A small polar serine, set among the greasy side chains of a helix, was the most distinctive residue at this site. It belonged to the target, a carrier domain-containing protein from Inquilinus, and the binder was a 93-residue minibinder with three helices. All structures and binding effects here were predicted by computation, not measured.

Target sequence: MANGAKPTQEQIQAAARDLLAPLLDMEAKDIDLSRNLPDCGLNSILAVQLASGLREKLGIEVPSELVLRSRTVGELSRALAAQA

Starting binder: MSEEELREIAERIKEIAEEIYEEIRRNGAKKLSERDFLEALGLDLIERIFREIGVDEETIEELKFELAESFREKHPSFEEMVEYLLELFEEYQ

Folding the sequences together gives this model.
Amino acid sequence: MANGAKPTQEQIQAAARDLLAPLLDMEAKDIDLSRNLPDCGLNSILAVQLASGLREKLGIEVPSELVLRSRTVGELSRALAAQA
Amino acid sequence: MSEEELREIAERIKEIAEEIYEEIRRNGAKKLSERDFLEALGLDLIERIFREIGVDEETIEELKFELAESFREKHPSFEEMVEYLLELFEEYQ
């Protein structure tokens, strides 16, 4: 990615909610930061699709195992914002 | 495990892989790289196969993490992934 600025936690949160909405057949506004994503239907296939979408949208490295370990958008965004 | 049993398991894996491929394609699989597709397939295969033989969910999650780490490091082929899964299956029978 040519952008030199790292995405903020808020930017990651917004991107994740926008990507998750069609994957989970929900509206982004209903995906609170603390909503348990497996309970909404997030499985391994969708997790890899989310990771792929985040890499493309944000231009950062997104390890699939980090997405798999995260149960909420809050956990995911915090983990991605913390990586170097 | 006999060769006949291994062949039947490999055929079952291929049948499941086709089902998953169809689901991902309908769900926009054109946007996934081959590597990401294979990873998604391998993760789902672990869930289906090991849950079917009664492995607990915590162990299944650990196996999924190991596969995801392997894809980050090695970029295995489909055949290498199937061989890996068969070796795991033998360990957990």
């Amino acid at each position: 990615m040519a952008n030199g600025a790292k995405p903020t936690q808020e930017q990651i949160q917004a991107a994740a909610r926008d990507l998750l909405a069609p994957l989970l057949d929900m509206e982004a506004k209903d995906i609170d930061l603390s909503r348990n994503l497996p309970d909404c239907g997030l499985n391994s296939i969708l997790a890899v699709q989310l990771a792929s979408g985040l890499r493309e949208k944000l231009g950062i490295e997104v390890p699939s195992e980090l997405v798999l370990r995260s149960r909420t958008v809050g956990e995911l965004s915090r983990a991605l914002a913390a990586q170097a | 495990m006999s060769e006949e049993e291994l062949r039947e398991i490999a055929e079952r894996i291929k049948e499941i892989a086709e089902e998953i491929y169809e689901e991902i394609r309908r769900n926009g699989a054109k946007k996934l790289s081959e590597r990401d597709f294979l990873e998604a397939l391998g993760l789902d295969l672990i869930e289906r196969i090991f849950r079917e033989i009664g492995v607990d969910e915590e162990t299944i999650e650990e196996l999924k993490f190991e596969l995801a780490e392997s894809f980050r490091e090695k970029h295995p082929s489909f055949e290498e992934m199937v061989e890996y899964l068969l070796e795991l299956f033998e360990e957990y029978q």

Each step began from the best design so far and was compared with it. Substitutions were always in the binder.

## Step 1: helix 3

Phe65 to Arg came with Ala68 to Val. The phenylalanine had rested on target Leu68 and Arg69, the alanine on target Glu65. The predicted loss was large, and no reliable complex emerged. Repulsion from target Arg69 may have contributed.

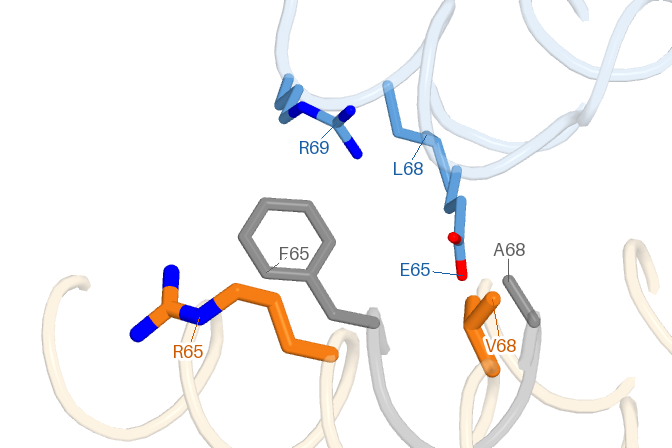
Phe65 to Arg and Ala68 to Val by target Glu65, Leu68 and Arg69, with old side chains gray, new ones orange and target residues blue. Here and below, any dashes link polar atoms that lie close in one sampled model; a bond that most other predictions lack is treated as absent in the text.

## Step 2: first loop, helices 2 and 3

The substitutions were Leu32 to Tyr, Asp36 to Glu and Arg72 to Ser. Leu32 had touched target Gln49. Asp36 had met target Val48 and formed a salt bridge with target Arg55, while Arg72 bridged to target Glu65. This was a far poorer predicted binder, with an uncertain placement. Serine could not have kept Arg72's charge pairing.

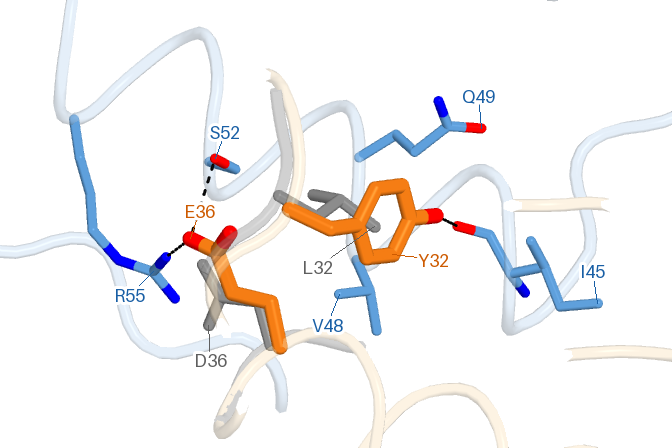
Asp36 to Glu and Leu32 to Tyr near target Val48, Gln49 and Arg55.

## Step 3: first loop and helix 3

Leu32 to Ile, beside target Gln49, accompanied Lys64 to Glu, replacing a hydrogen-bond donor to target Ser44. Predicted affinity fell sharply, and docking was unresolved. Either the altered branching or the charge reversal could have been responsible.

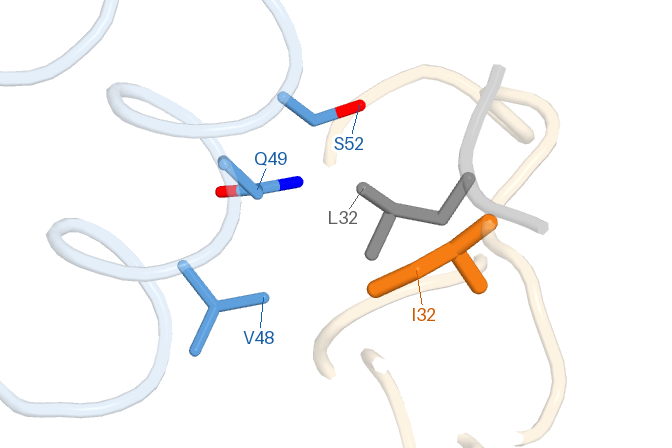
Leu32 to Ile near target Val48, Gln49 and Ser52.

## Step 4: helices 2 and 3

Asp36 to His, Leu43 to Gln and Ala68 to Lys replaced the partners of target Arg55, of target Ser44 and Leu68, and of target Glu65, respectively. The variant was far inferior by the score and could not be placed reliably. Losing an acid and a hydrophobe together was plausibly costly.

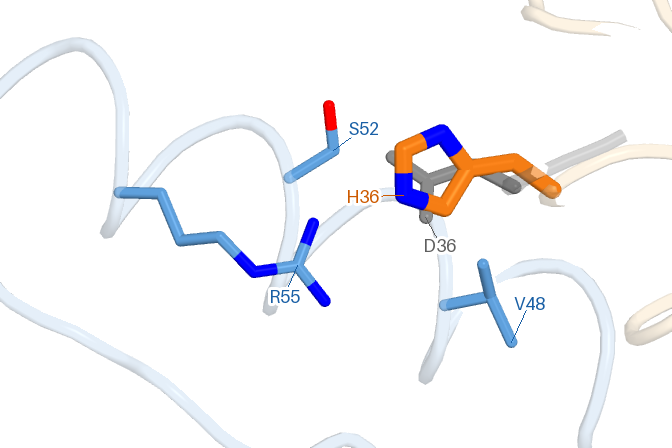
Asp36 to His, overlaid on the earlier pose, near target Val48, Ser52 and Arg55.

## Step 5: helix 2

Asp36 to Gln and Glu39 to Asn neutralized the acids that had bonded to target Arg55 and Ser64. The predicted effect was strongly negative, leaving no trustworthy arrangement. Amides can hydrogen-bond but cannot form salt bridges, which may have mattered.

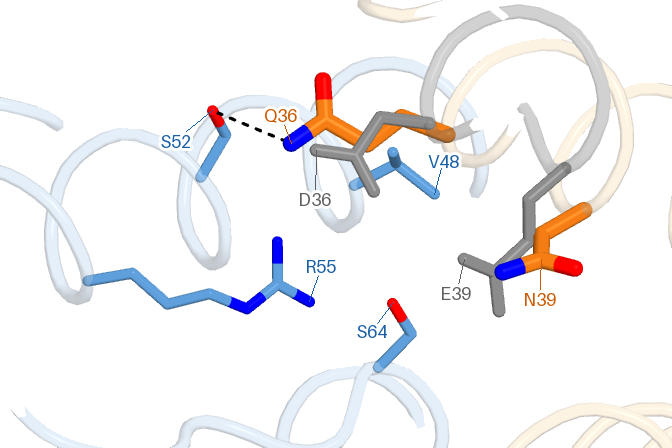
Asp36 to Gln and Glu39 to Asn near target Arg55 and Ser64.

## Step 6: all three helices

Asn27 to Gln, Leu43 to Tyr and Arg72 to Tyr altered a hydrogen bond to target Gln49, packing against target Ser44 and Leu68, and the bridge to target Glu65. The set was expected to reduce affinity greatly. Tyr43 additionally reached target Val48 and Ser64, but Gln27 held no lasting contact, Tyr72 only grazed target Glu61, and binder Ile20 left target Ile45. Extra packing apparently did not cover the losses.

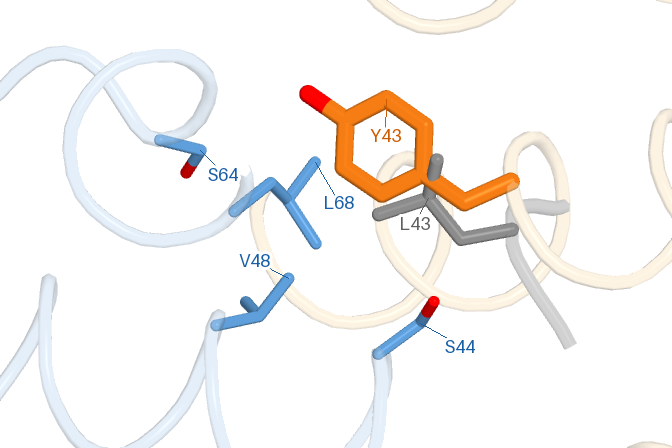
Leu43 to Tyr among target Ser44, Val48, Ser64 and Leu68.

## Step 7: helix 3

Phe65 to Ile replaced the ring lying against target Leu68 and Arg69. The result was a better predicted binder and was carried forward. Ile65 rested on target Arg69, while binder Ala40 gained contact with target Ile45 and binder Ala68 with target Ser64. A smaller hydrophobe perhaps let the helices settle closer.

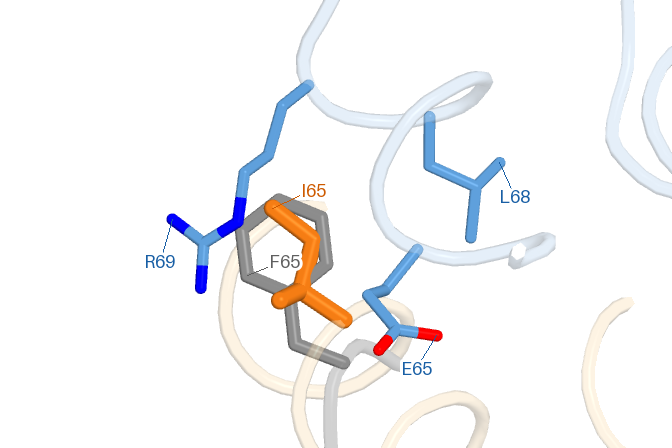
Phe65 to Ile by target Glu65, Leu68 and Arg69.

## Step 8: first loop and helix 3

Lys30 to Ser and Leu32 to Glu changed residues touching target Gln49. Arg72 to Leu replaced one that lay against target Pro63 and bridged to target Glu65. A large predicted loss followed, without a dependable complex. Loop packing and the charge pair may both have suffered.

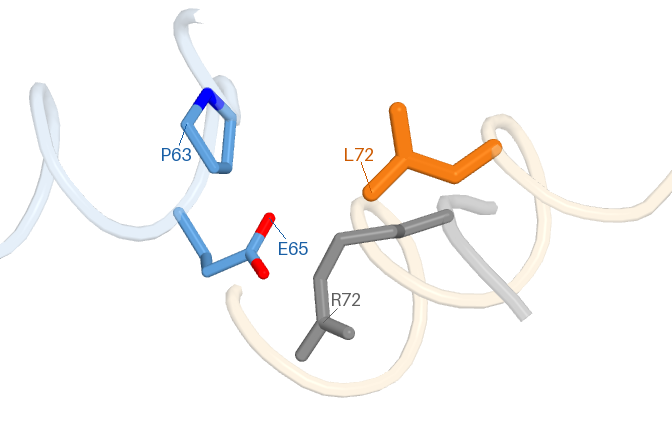
Arg72 to Leu by target Pro63 and Glu65.

## Step 9: helix 2

Glu39 to Lys was paired with Leu43 to Ala. The glutamate had touched target Val48 and hydrogen-bonded to target Ser64, and the leucine had covered target Ser44 and Leu68. Modelled binding was much poorer and its geometry uncertain. Alanine probably left a gap, though the charge reversal could also have hurt.

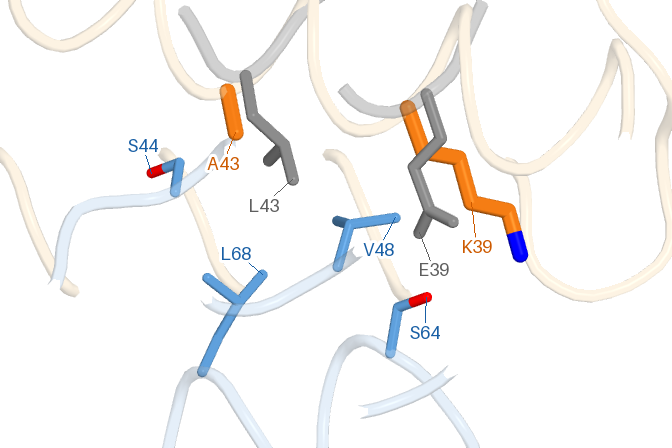
Leu43 to Ala and Glu39 to Lys near target Ser44, Val48, Ser64 and Leu68.

## Step 10: helix 3

The substitutions were Lys64 to Arg, Ile65 to Val and Ala68 to Ile. The originals had contacted target Ser44 and Leu68, target Arg69, and target Ser64 and Glu65, respectively. By the score this was far inferior, and no convincing fit appeared. Isoleucine may have crowded the space that alanine had occupied.

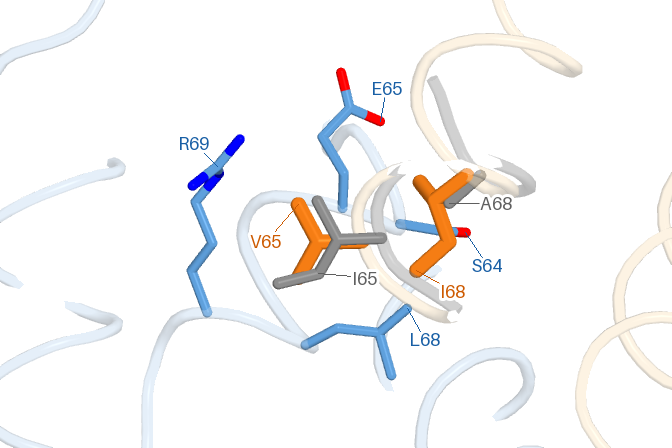
Ala68 to Ile and Ile65 to Val, overlaid on the earlier pose, near target Ser64, Glu65, Leu68 and Arg69.

## Step 11: helices 2 and 3

Glu47 to Asp shortened a hydrogen-bond partner of target Ser44, and Glu61 to Phe replaced a residue with no lasting target contact. The pair was expected to enhance affinity and was kept. Asp47 preserved the hydrogen bond, and Phe61 lay against target Leu68 and Arg69. Covering the leucine and the arginine's carbon chain plausibly helped, although neither substitution was tested alone.

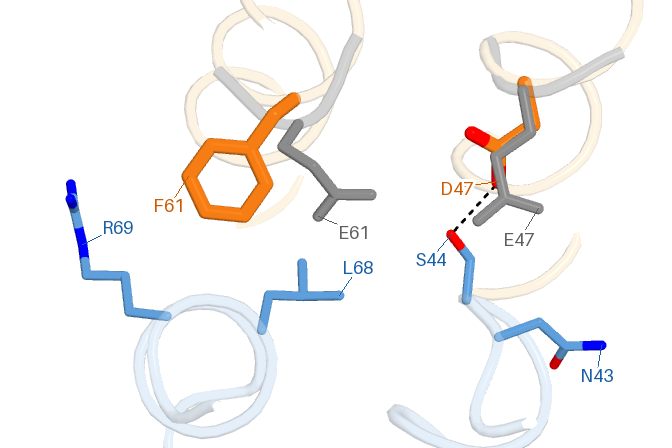
Glu47 to Asp and Glu61 to Phe near target Ser44, Leu68 and Arg69.

## Step 12: helices 2 and 3

Leu43 to Glu and Phe61 to Leu changed neighbors of target Leu68 that also touched target Ser44 and Arg69, respectively. The predicted effect was heavily negative. Glu43 only skimmed target Ser44, Val48 and Leu68, and Leu61 kept target Leu68 but lost target Arg69. A carboxylate likely suited this largely nonpolar patch poorly.

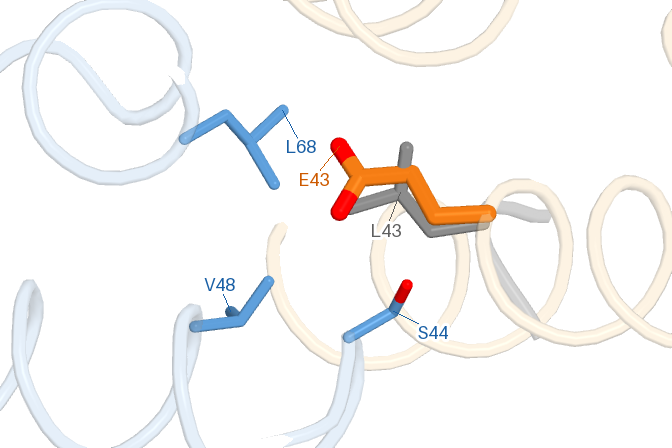
Leu43 to Glu by target Ser44, Val48 and Leu68.

## Step 13: first loop and helix 2

Leu32 to Val, Leu43 to Ser and Asp44 to Ala trimmed side chains touching target Gln49, target Ser44 and Leu68, and target Ile45, respectively. Expected affinity dropped steeply, and the binder's position was undetermined. Too much contact surface had probably gone.

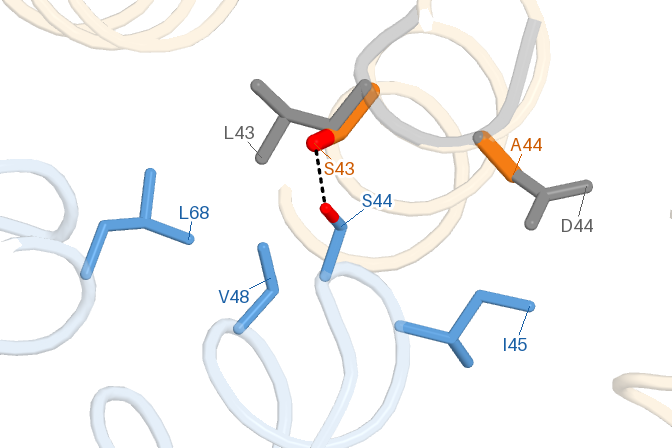
Leu43 to Ser and Asp44 to Ala near target Ser44, Ile45, Val48 and Leu68.

## Step 14: helix 1

Ile9 to Val shortened a residue with no persistent target contact. Predicted binding was essentially unchanged, and the substitution was not kept. Valine also stayed clear of the target, which probably explained the indifference.

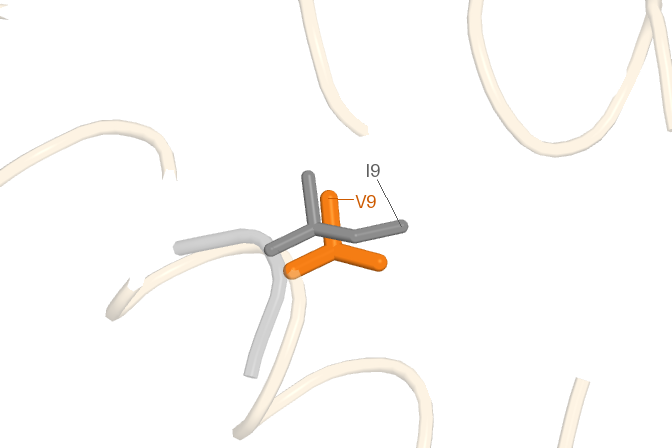
Ile9 to Val, with no target residue close enough to draw.

## Step 15: both loops

Ala29 to Gly changed a residue that brushed target Gln49, and Asp56 to Ser one without a regular target contact. The predicted effect was about neutral, so neither was retained. Gly29 still brushed the glutamine, and Ser56 stayed off the interface.

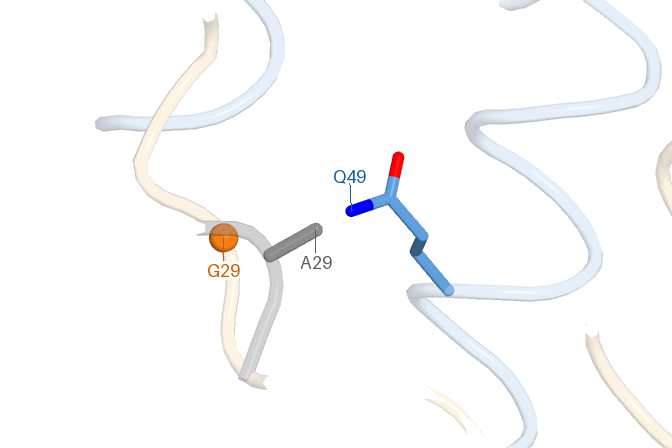
Ala29 to Gly beside target Gln49.

## Step 16: first loop

Leu32 to Ser, made alone, replaced the side chain resting on target Gln49. It was a much poorer predicted binder. Ser32 made no sustained contact, and binder Arg35 came near the like-charged target Arg55. The leucine may have both supplied packing and held the loop in position.

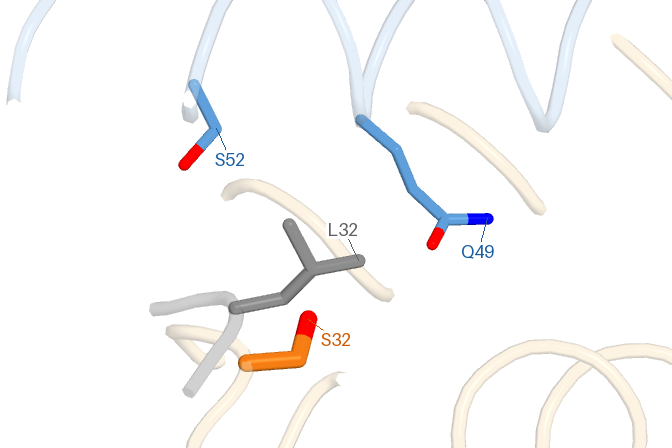
Leu32 to Ser near target Gln49 and Ser52.

## Step 17: helix 1, first loop and helix 3

Ile16 to Arg and Ala29 to Gly came with Glu69 to Arg. Ile16 had no stable target contact, and Ala29 grazed target Gln49. Glu69 had bridged to target Arg69 while lying against the like-charged target Glu65. The variant was superior by the score and was adopted.

Arg16 lightly touched target Ile45, and Gly29 target Leu23 and Gln49. Binder Ile24 gained contact with target Gln49, and binder Asn27 regained its hydrogen bond there. Binder Arg69, however, traded the salt bridge and one repulsion for another repulsion, from target Arg69. The contacts did not clearly explain the predicted gain, though better seating of helix 1 was possible.

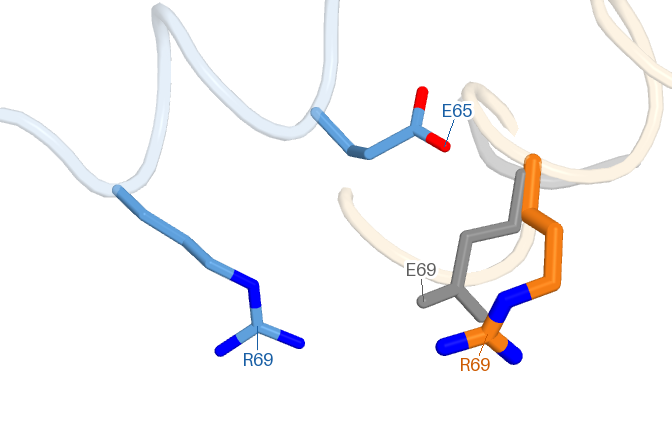
Glu69 to Arg by target Glu65 and Arg69.

## Step 18: first loop, helices 2 and 3

Leu32 to Met, Leu43 to Phe and Ala68 to Phe replaced residues against target Gln49, target Ser44 and Leu68, and target Ser64 and Glu65, respectively. The predicted loss was substantial. Met32 and Phe43 both added target Val48, and Phe68 exchanged target Ser64 for Pro63. Meanwhile binder Asn27, Glu39 and Ile65 lost contacts with target Gln49, Val48 and Leu68, respectively, suggesting that bulk had displaced neighbors.

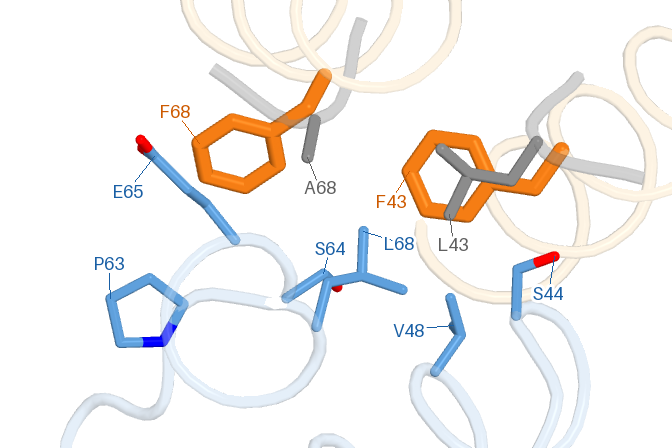
Leu43 to Phe and Ala68 to Phe near target Ser44, Val48, Pro63, Glu65 and Leu68.

## Step 19: helices 2 and 3

Asp36 to Arg, Leu43 to Trp and Arg72 to Ile replaced the salt-bridge partners of target Arg55 and Glu65, plus the leucine over target Ser44 and Leu68. Affinity was expected to fall greatly, and no credible complex formed. Lost charge pairs and crowding were both plausible causes.

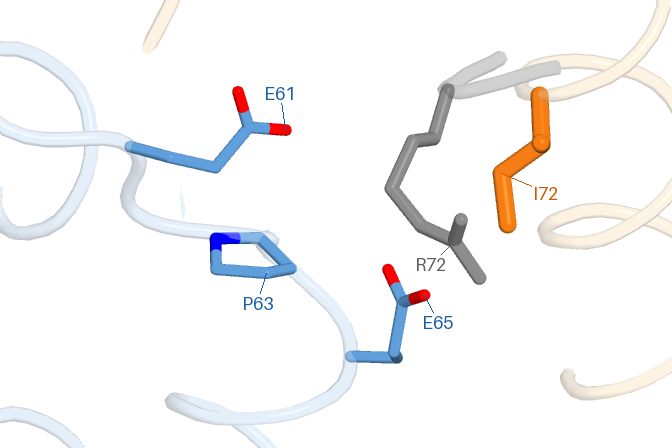
Arg72 to Ile, overlaid on the earlier pose, near target Glu61, Pro63 and Glu65.

## What the predictions favored

The overall best came from step 17, with a confidently modelled interface and far better predicted binding than the start. It carried Ile16 to Arg, Ala29 to Gly, Glu47 to Asp, Glu61 to Phe, Phe65 to Ile and Glu69 to Arg.

Final binder: MSEEELREIAERIKERAEEIYEEIRRNGGKKLSERDFLEALGLDLIDRIFREIGVDEETIFELKIELARSFREKHPSFEEMVEYLLELFEEYQ

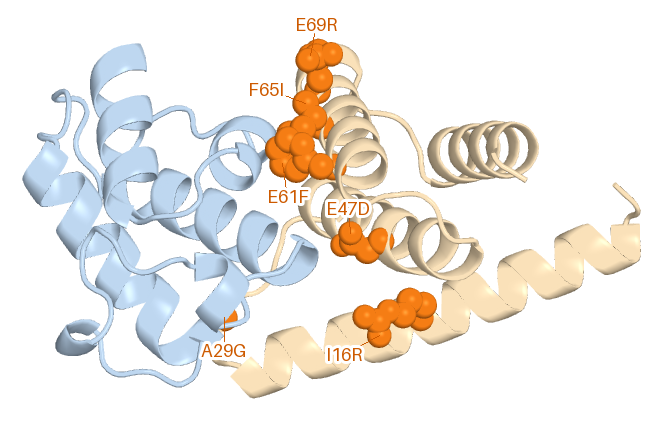
The final complex, target pale blue and binder pale orange, with side chains differing from the start as orange spheres.

The predictions favored well-fitted hydrophobes: binder Ile20 and Ile24 on target Ile45, Leu32 on target Gln49, Leu43 on target Ser44 and Leu68, and Phe61 and Ile65 on target Leu68 and Arg69. Small alanines at binder positions 40 and 68 completed the fit.

Polar partners surrounded this packing. Binder Asp47 and Lys64 hydrogen-bonded to target Ser44, Asn27 to target Gln49, and Glu39 to target Ser64. Binder Asp36, Lys30 and Arg72 paired with the opposite charges of target Arg55, Glu56 and Glu65.

Support was most direct for leucine over serine at binder position 32 and isoleucine over phenylalanine at 65, since those were tested alone. On weaker evidence from combined substitutions, the predictions favored leaving binder Leu43 and Asp36 untouched, and avoiding both extra bulk at binder position 68 and loss of the charge at 72.